Substitutions in a nanobody against a bacterial acyl dehydratase

The target was a bacterial acyl dehydratase, with the sequence: MIDTEDNFDTLEIGMTASYSQTITDADIKSFAEISGDNNPVHIDDEFAADSQFGRRIAHGLLSSSFFSALFGTKIPGPGCVYVSQSLKFLRPIYLDDTVNASVTIKRIDKQKRRIFFNTVCTVKDKIMILGKAELYLPKKLTGGKKQDNYN

The starting nanobody, numbered sequentially along its chain like the target, was: QVQLQESGGGLVQAGGSLRVSCAASGRPIYYYDMAWFRQAPGKEREFLAAMMYLDETHYGDSVRGRFTISRDYAKNSVDLQLDGLRPEDTAVYYCAARIAEYDTFRPSLFDYWGQGTQVTVSS

Predicted starting complex, target first:
Amino acid sequence: MIDTEDNFDTLEIGMTASYSQTITDADIKSFAEISGDNNPVHIDDEFAADSQFGRRIAHGLLSSSFFSALFGTKIPGPGCVYVSQSLKFLRPIYLDDTVNASVTIKRIDKQKRRIFFNTVCTVKDKIMILGKAELYLPKKLTGGKKQDNYN
Amino acid sequence: QVQLQESGGGLVQAGGSLRVSCAASGRPIYYYDMAWFRQAPGKEREFLAAMMYLDETHYGDSVRGRFTISRDYAKNSVDLQLDGLRPEDTAVYYCAARIAEYDTFRPSLFDYWGQGTQVTVSS
Repeated sequence: MIDTEDNFDTLEIGMTASYSQTITDADIKSFAEISGDNNPVHIDDEFAADSQFGRRIAHGLLSSSFFSALFGTKIPGPGCVYVSQSLKFLRPIYLDDTVNASVTIKRIDKQKRRIFFNTVCTVKDKIMILGKAELYLPKKLTGGKKQDNYN
Repeated sequence: QVQLQESGGGLVQAGGSLRVSCAASGRPIYYYDMAWFRQAPGKEREFLAAMMYLDETHYGDSVRGRFTISRDYAKNSVDLQLDGLRPEDTAVYYCAARIAEYDTFRPSLFDYWGQGTQVTVSS
């Protein structure tokens, strides 16, 4: 029996996955609605024009949410559990910027099945967001009785 | 994959200052922990300084307070400012990089190395 959803043994230090998305007005408004973050620097053109940014900026956490998409769909893949994330917001990401999000495996704890990543968002190769993430990939059934142990 | 090239070595009088630079090519330095080491003739490579992903810095005991590591993402470089130089600082200075993250800075934990740059401190 082959467990097609358990990728843990295929993970290697240095593995990298990326995702790109252009941040639209609709994206910002949807994120504001879901999160409750209606800070006018994100949604009000006149307020943003008078700000230090000069025009509307995306929520830092909107762009950072792309790391979660990468983890759940690429590496470590479906079934992973997000354990922790740290973030530094170095530069603003503006409305209509194309964001590249990238995650890279830096350390693997095979005993605890934990995977440690560096995370980065860039726009036109400039670093906008840096961070670190820790993921857990639960063990799947492989030819026998399944044993899940979070502790 | 990443290639490292040191520069900025030379001859300097005791008490002087020097800046060595490590230019990286092939891949952005934000993929790596970056470090400086040195090796004097007949001695093992000695850890000097490291620059970690989120700007965390570490220094070897012999150079703490005298050497300063810095990073420039736009130039894709990592520099080491050498202040208060002494004749015993005479060595070949090496830049190194690793993808894997460890709590220690042994030379065997670094995968990519530059060719080195000579620093000579005269009395």

All structures and binding outcomes here were computed predictions, and none was measured in an experiment.

1. The first mutant was Y53N/L54G, in the nanobody's CDR2. Tyr53 had rested against target Asn118, Leu130, Gly131 and Lys132 and hydrogen-bonded to the Thr119 backbone. Leu54 had touched target Leu130 and Lys132, with its backbone bonded to Lys88. The pair was predicted to weaken binding greatly. No reliable complex emerged, perhaps because shrinking both residues left too little to cover the target's strands.

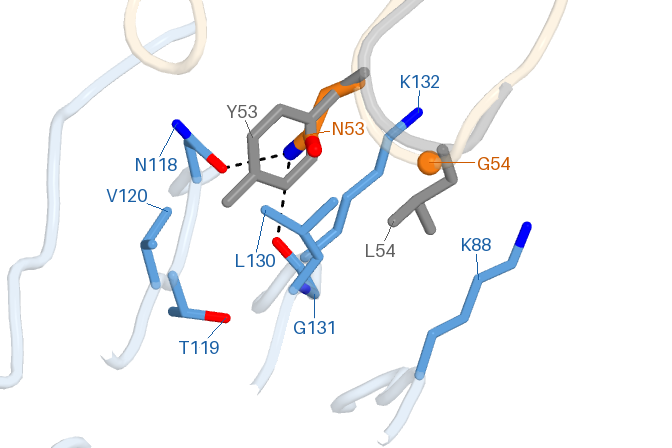
Y53N/L54G near target Lys88, Asn118 and Leu130, with old side chains in gray, new ones in orange and target residues in blue. Each close-up shows one of several predicted models, with close polar atoms joined by dashes; the text counts only contacts that most of the models share.

2. Y53T/L54M/D55E changed the same two residues along with Asp55, which had formed a salt bridge to target Lys88. This mutant ranked far higher and became the parent, the design on which further substitutions were made. Thr53 only grazed the target, but Met54 kept the old leucine's contacts and added target Ser86, Leu87 and Gly131. Glu55 held the salt bridge and also reached Leu130. Flexible methionine may have spread across the strands better beside a smaller neighbor, although no single substitution could be credited.

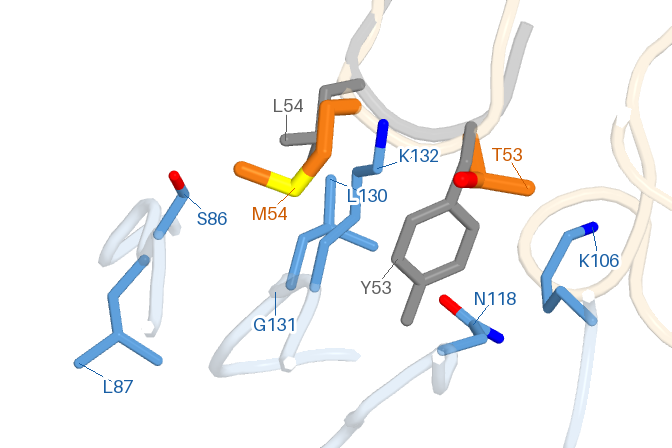
L54M and Y53T with target Ser86, Leu87, Leu130 and Lys132.

3. Y30H/Y31D/A100G altered CDR1 and CDR3. Both tyrosines had lain against target Val120, Tyr30 also against Ile127, and Ala100 had touched target Ile13. Affinity was expected to fall sharply. His30 preserved the tyrosine's contacts, but Asp31 left Val120 while keeping a backbone bond to target Lys106, and Gly100 scarcely reached Ile13. The loss of nonpolar cover was a plausible cause.

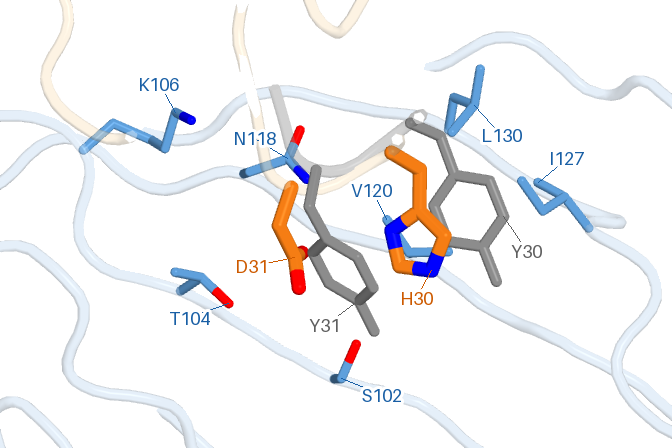
Y30H and Y31D near target Lys106, Val120 and Ile127.

4. In Y31R/T53S/M54L, the residues replaced were Tyr31 on target Val120, the lightly engaged Thr53, and Met54 with its broad contact around target Leu130. The mutant ranked far below the parent and had no dependable pose. Leucine had made fewer contacts at 54 in the starting design, and Arg31 may have been unwelcome near the positive charge of target Lys106.

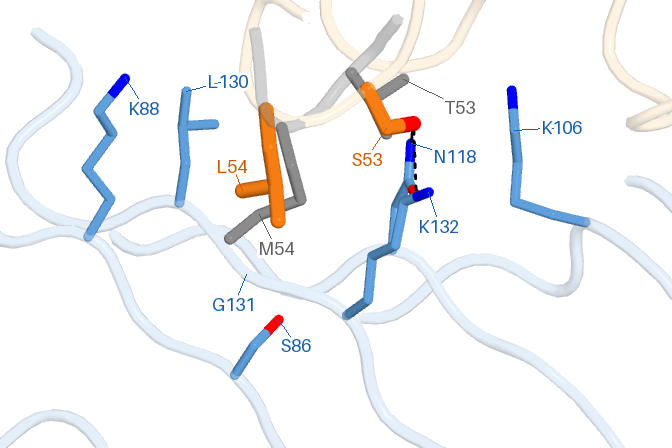
M54L and T53S beside target Ser86, Asn118 and Leu130.

5. D33W/E101W introduced two tryptophans. Asp33 had just brushed target Lys106, while Glu101 had lain against that lysine, bonded to it backbone to backbone, and formed a salt bridge with target Lys132. A large loss of binding was predicted. The nanobody could not be placed with confidence; trading two carboxylates for bulky rings probably suited this basic patch poorly.

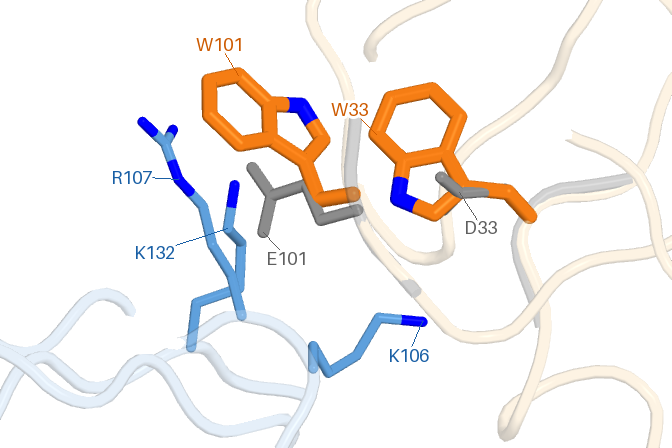
E101W and D33W, laid onto the parent's pose, near target Lys106, Arg107 and Lys132.

6. Y31H/T53Y/I99V restored the original tyrosine at 53, where threonine had made little contact. It also replaced Tyr31, on target Val120, and Ile99, whose backbone had bonded to target Lys106. The ranking dropped steeply, and the binding geometry was left uncertain. Tyr53 had fitted beside Leu54 at the start, so it may have clashed with the revised CDR2, or the other substitutions may have been responsible.

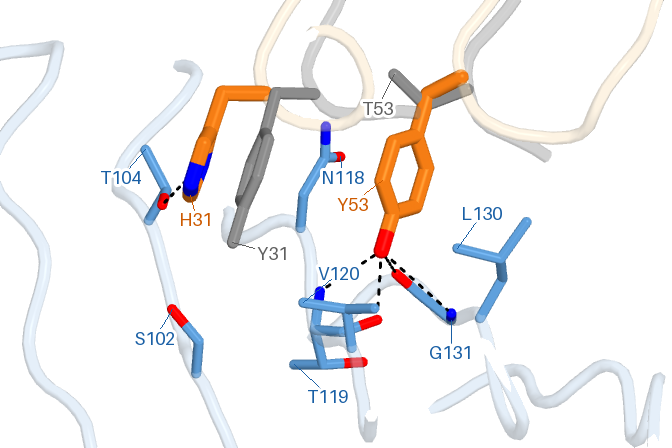
T53Y and Y31H among target Thr104, Asn118, Val120 and Leu130.

7. Y31N/A100E/E101W replaced the residues that had met target Val120, Ile13 and the two lysines, Lys106 and Lys132, respectively. The combination was expected to reduce affinity, though less severely than the preceding mutants. Asn31 hydrogen-bonded to target Thr104 and Asn118, and Glu100 still touched Ile13. Trp101 lay against target Lys106, Phe116, Asn118 and Lys132. These gains apparently did not repay the lost salt bridge and Val120 contact.

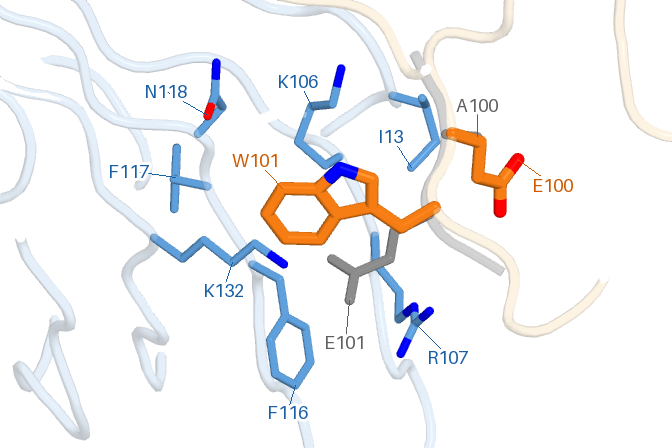
E101W and A100E with target Ile13, Lys106, Phe116 and Lys132.

8. Y30L/A100L put leucine in place of Tyr30, which had covered target Val120 and Ile127, and of Ala100, next to target Ile13. It ranked much lower than the parent, with no credible pose. Being hydrophobic was evidently not enough: position 30 may have needed a flat ring, or a branched side chain may have fitted badly at 100.

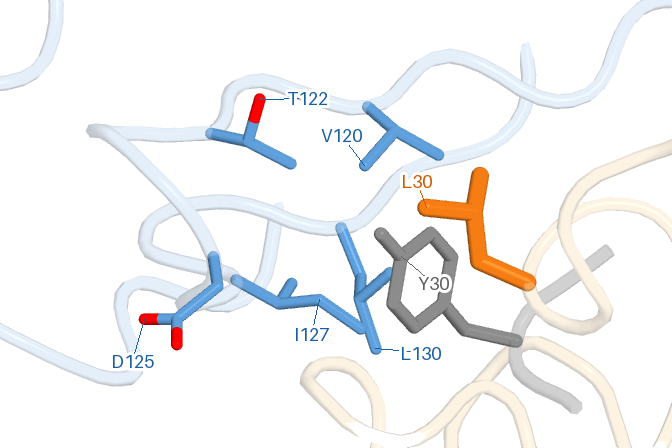
Y30L facing target Val120, Thr122 and Ile127.

9. Y30N/I99T/A100Y changed those same two residues and Ile99, whose steady contact had been its backbone bond to target Lys106. These substitutions were predicted to weaken binding substantially. No trustworthy interface remained to inspect, but a small polar asparagine seemed a poor cover for target Val120 and Ile127.

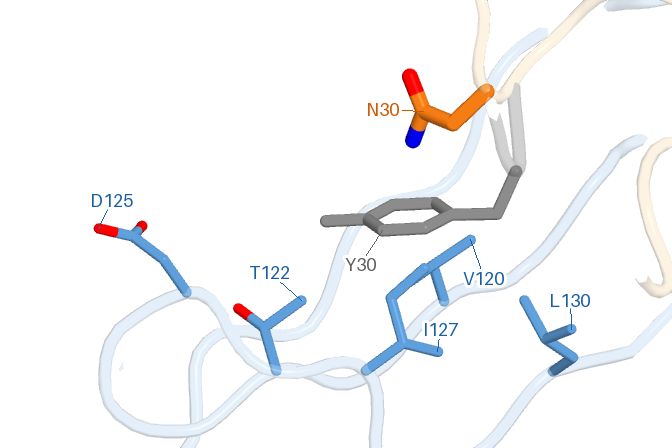
Y30N next to target Val120, Asp125 and Ile127.

10. Y32R/D33P involved two CDR1 residues that had made only glancing contact with target Lys106. The expected affinity was far lower, and the complex was not reliably modelled. Such light contacts did little to explain this. Proline may have distorted the loop, or adding a positive charge while removing a negative one may have been costly near the lysine.

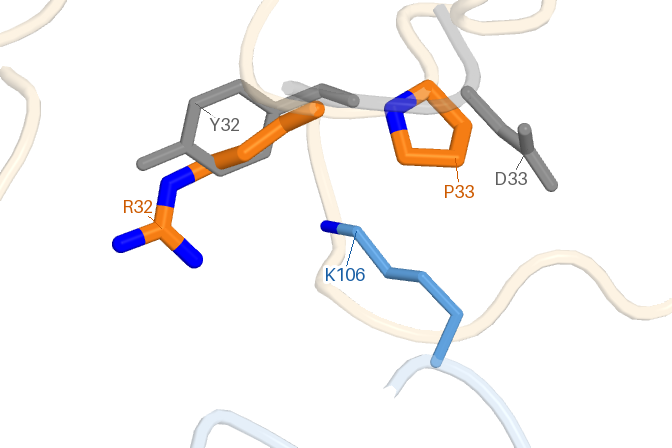
Y32R and D33P near target Lys106.

11. Y31F/T53S was conservative, removing a hydroxyl from Tyr31, on target Val120, and a methyl from the barely engaged Thr53. The mutant ranked far lower. Phe31 lay on target Thr104 instead of Val120, and Ser53 hydrogen-bonded to target Asn118. Elsewhere, Ile99 gained contact with target Ile13 and Gly14, but Glu55 lost its salt bridge to Lys88. The small changes seemed to have shifted the nanobody at the expense of more useful contacts.

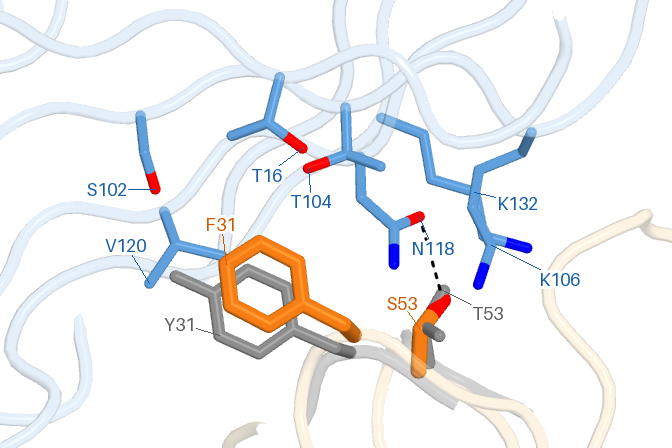
Y31F and T53S with target Thr104, Asn118 and Val120.

12. T53F/A100W placed aromatic rings where Thr53 had skimmed target Asn118 and Leu130 and Ala100 had met target Ile13. Binding was predicted to weaken markedly, and no convincing pose was found. Crowding was one possibility, though the earlier fit of Tyr53 and Glu100 showed that neither position excluded larger residues in every setting.

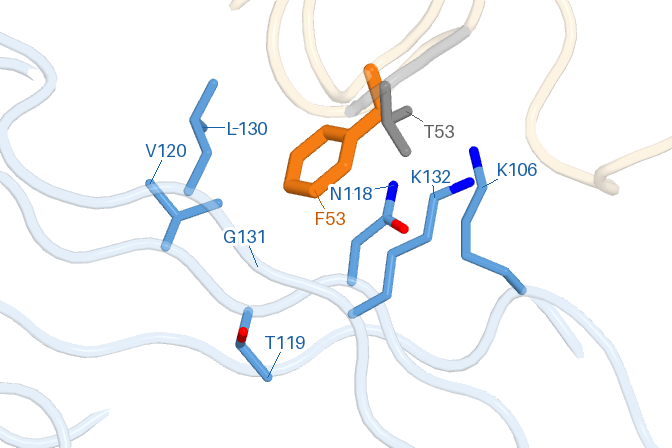
T53F near target Asn118, Leu130 and Lys132.

13. R27K/Y30M/E101D affected Arg27, on the fringe near target Thr16 and Thr104, Tyr30 on target Val120 and Ile127, and Glu101 between target Lys106 and Lys132. This mutant fell far down the ranking, without a settled pose. Both charges were conserved, so the missing ring at 30 or the shorter reach of Asp101 may have mattered.

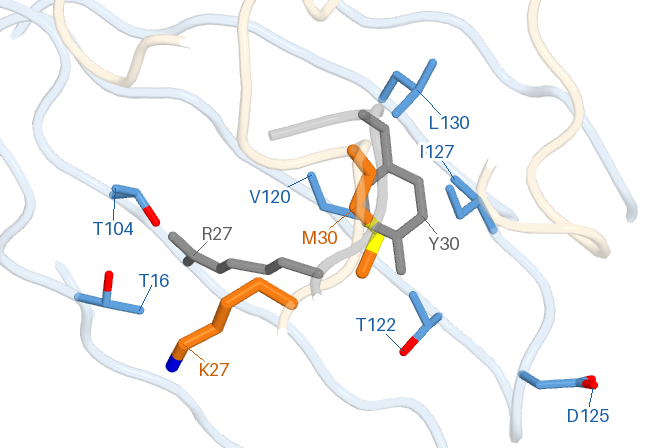
Y30M and R27K near target Thr16, Thr104, Val120 and Ile127.

14. T53L/E55I made CDR2 more hydrophobic. Thr53 had been marginal to the interface, whereas Glu55 had paired with target Lys88 and touched Leu130. The substitutions were expected to reduce affinity considerably. The predicted placement was unreliable, but isoleucine could not have formed the salt bridge, a likely part of the cost.

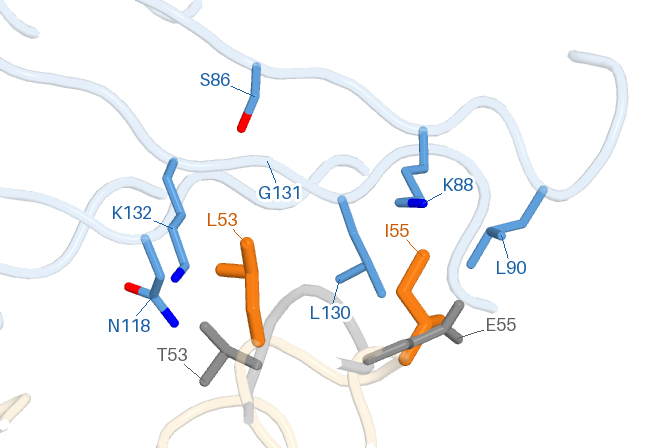
T53L and E55I beside target Lys88, Leu90 and Leu130.

15. R98S/L109D lay in CDR3, where Arg98 had only brushed target Lys106 and Leu109 had made no lasting target contact. The pair was predicted to strengthen binding, and this mutant became the parent. Neither new residue touched the target steadily, so the effect was presumably indirect. Around target Lys106, Asp33 now formed a salt bridge and Thr53 a hydrogen bond, while Tyr31 lost its backbone bond. Thr53 also settled against target Asn118. A more negative CDR3 may have suited the basic surface, or the loop may have changed shape.

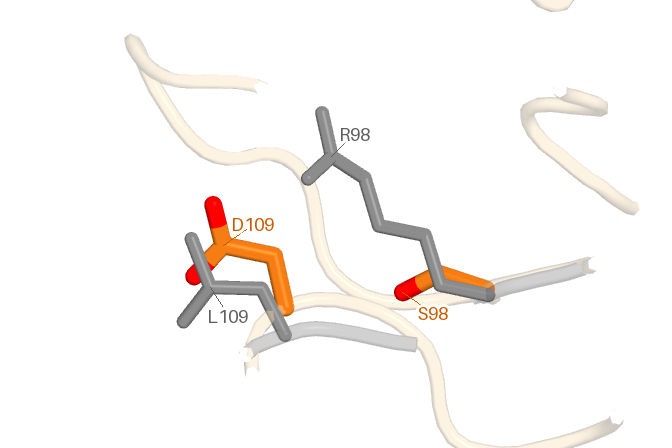
R98S and L109D, with no target residue close enough to be drawn.

16. D33Q/E101S neutralized two acidic residues at target Lys106: Asp33 had made the salt bridge, and Glu101 had lain alongside the lysine with a backbone bond to it. The mutant ranked far beneath the new parent and gave no secure pose. That was consistent with a need for negative charge here, although the two substitutions were not tested separately.

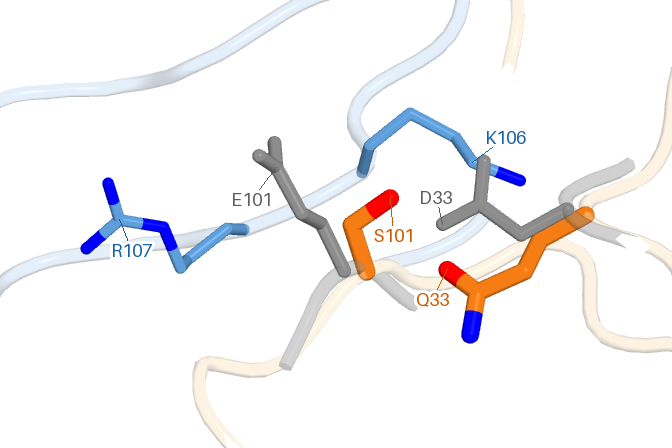
E101S and D33Q near target Lys106 and Arg107.

17. Y30S/Y31S/A100W replaced Tyr30, now spanning target Val120, Thr122 and Ile127, Tyr31 on Val120, and Ala100 on target Ile13. A steep decline in affinity was expected, and no well-defined complex was obtained. Two serines probably left the nonpolar patch uncovered, and the tryptophan may have added strain.

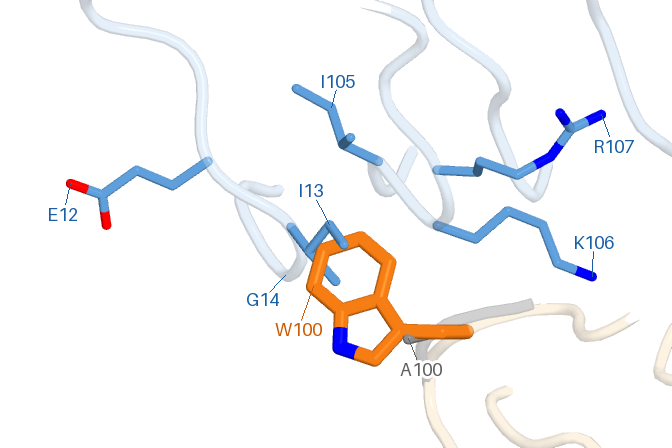
A100W, laid onto the parent's pose, near target Ile13, Gly14 and Lys106.

18. T53D/M54I/Y102V changed Thr53, engaged with target Lys106 and Asn118, Met54, spread from target Ser86 to Lys132, and Tyr102, which had no steady contact. The result ranked much lower. Asp53 formed a salt bridge with target Lys132, and Glu101 gained one with Arg107, while Val102 stayed clear. Ile54, however, lost target Ser86, Leu87 and Gly131, and both CDR1 tyrosines lost contacts. The new charge pairs apparently could not replace close packing.

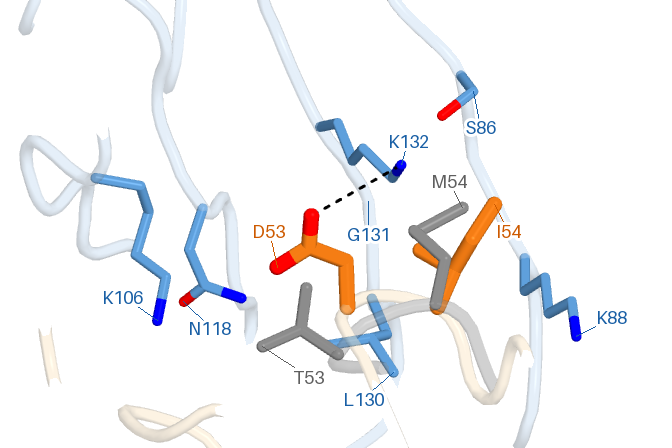
M54I and T53D with target Ser86, Lys88, Leu130 and Lys132.

The best design overall was mutant 15, which carried Y53T/L54M/D55E/R98S/L109D. It ranked far above the starting nanobody and had a confidently predicted interface.

Its sequence was: QVQLQESGGGLVQAGGSLRVSCAASGRPIYYYDMAWFRQAPGKEREFLAAMMTMEETHYGDSVRGRFTISRDYAKNSVDLQLDGLRPEDTAVYYCAASIAEYDTFRPSDFDYWGQGTQVTVSS

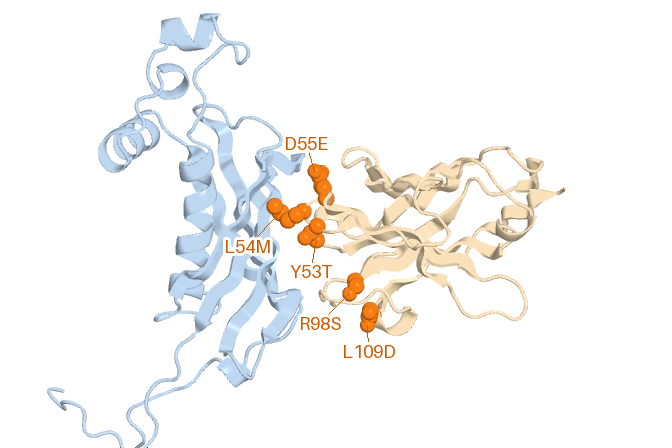
The final complex, with the target in pale blue, the nanobody in pale orange and the side chains that differ from the start as orange spheres.

The predictions favored a nanobody that covered the nonpolar patches on the target's strands and met the nearby lysines with acidic residues. In CDR2, that meant a long, flexible methionine at 54 over target Ser86, Leu87 and Leu130 to Lys132, a compact threonine at 53, and glutamate at 55 for target Lys88. In CDR1, it meant tyrosines at 30 and 31 on target Val120, with Tyr30 and framework Tyr73 also covering Ile127. Target Lys106 was best served by the nanobody's Asp33, Thr53 and Glu101, and target Ile13 by the small Ala100. Ser98 and Asp109 were favored together, without direct contact.

The predictions disfavored mutants that replaced either CDR1 tyrosine, removed the acids at 33, 55 or 101, exchanged Met54 for a branched residue, or added bulk at 53 or 100. Extra hydrogen bonds or salt bridges did not rescue mutants that gave up established contacts. Because every mutant combined substitutions, these preferences at individual positions remained inferences.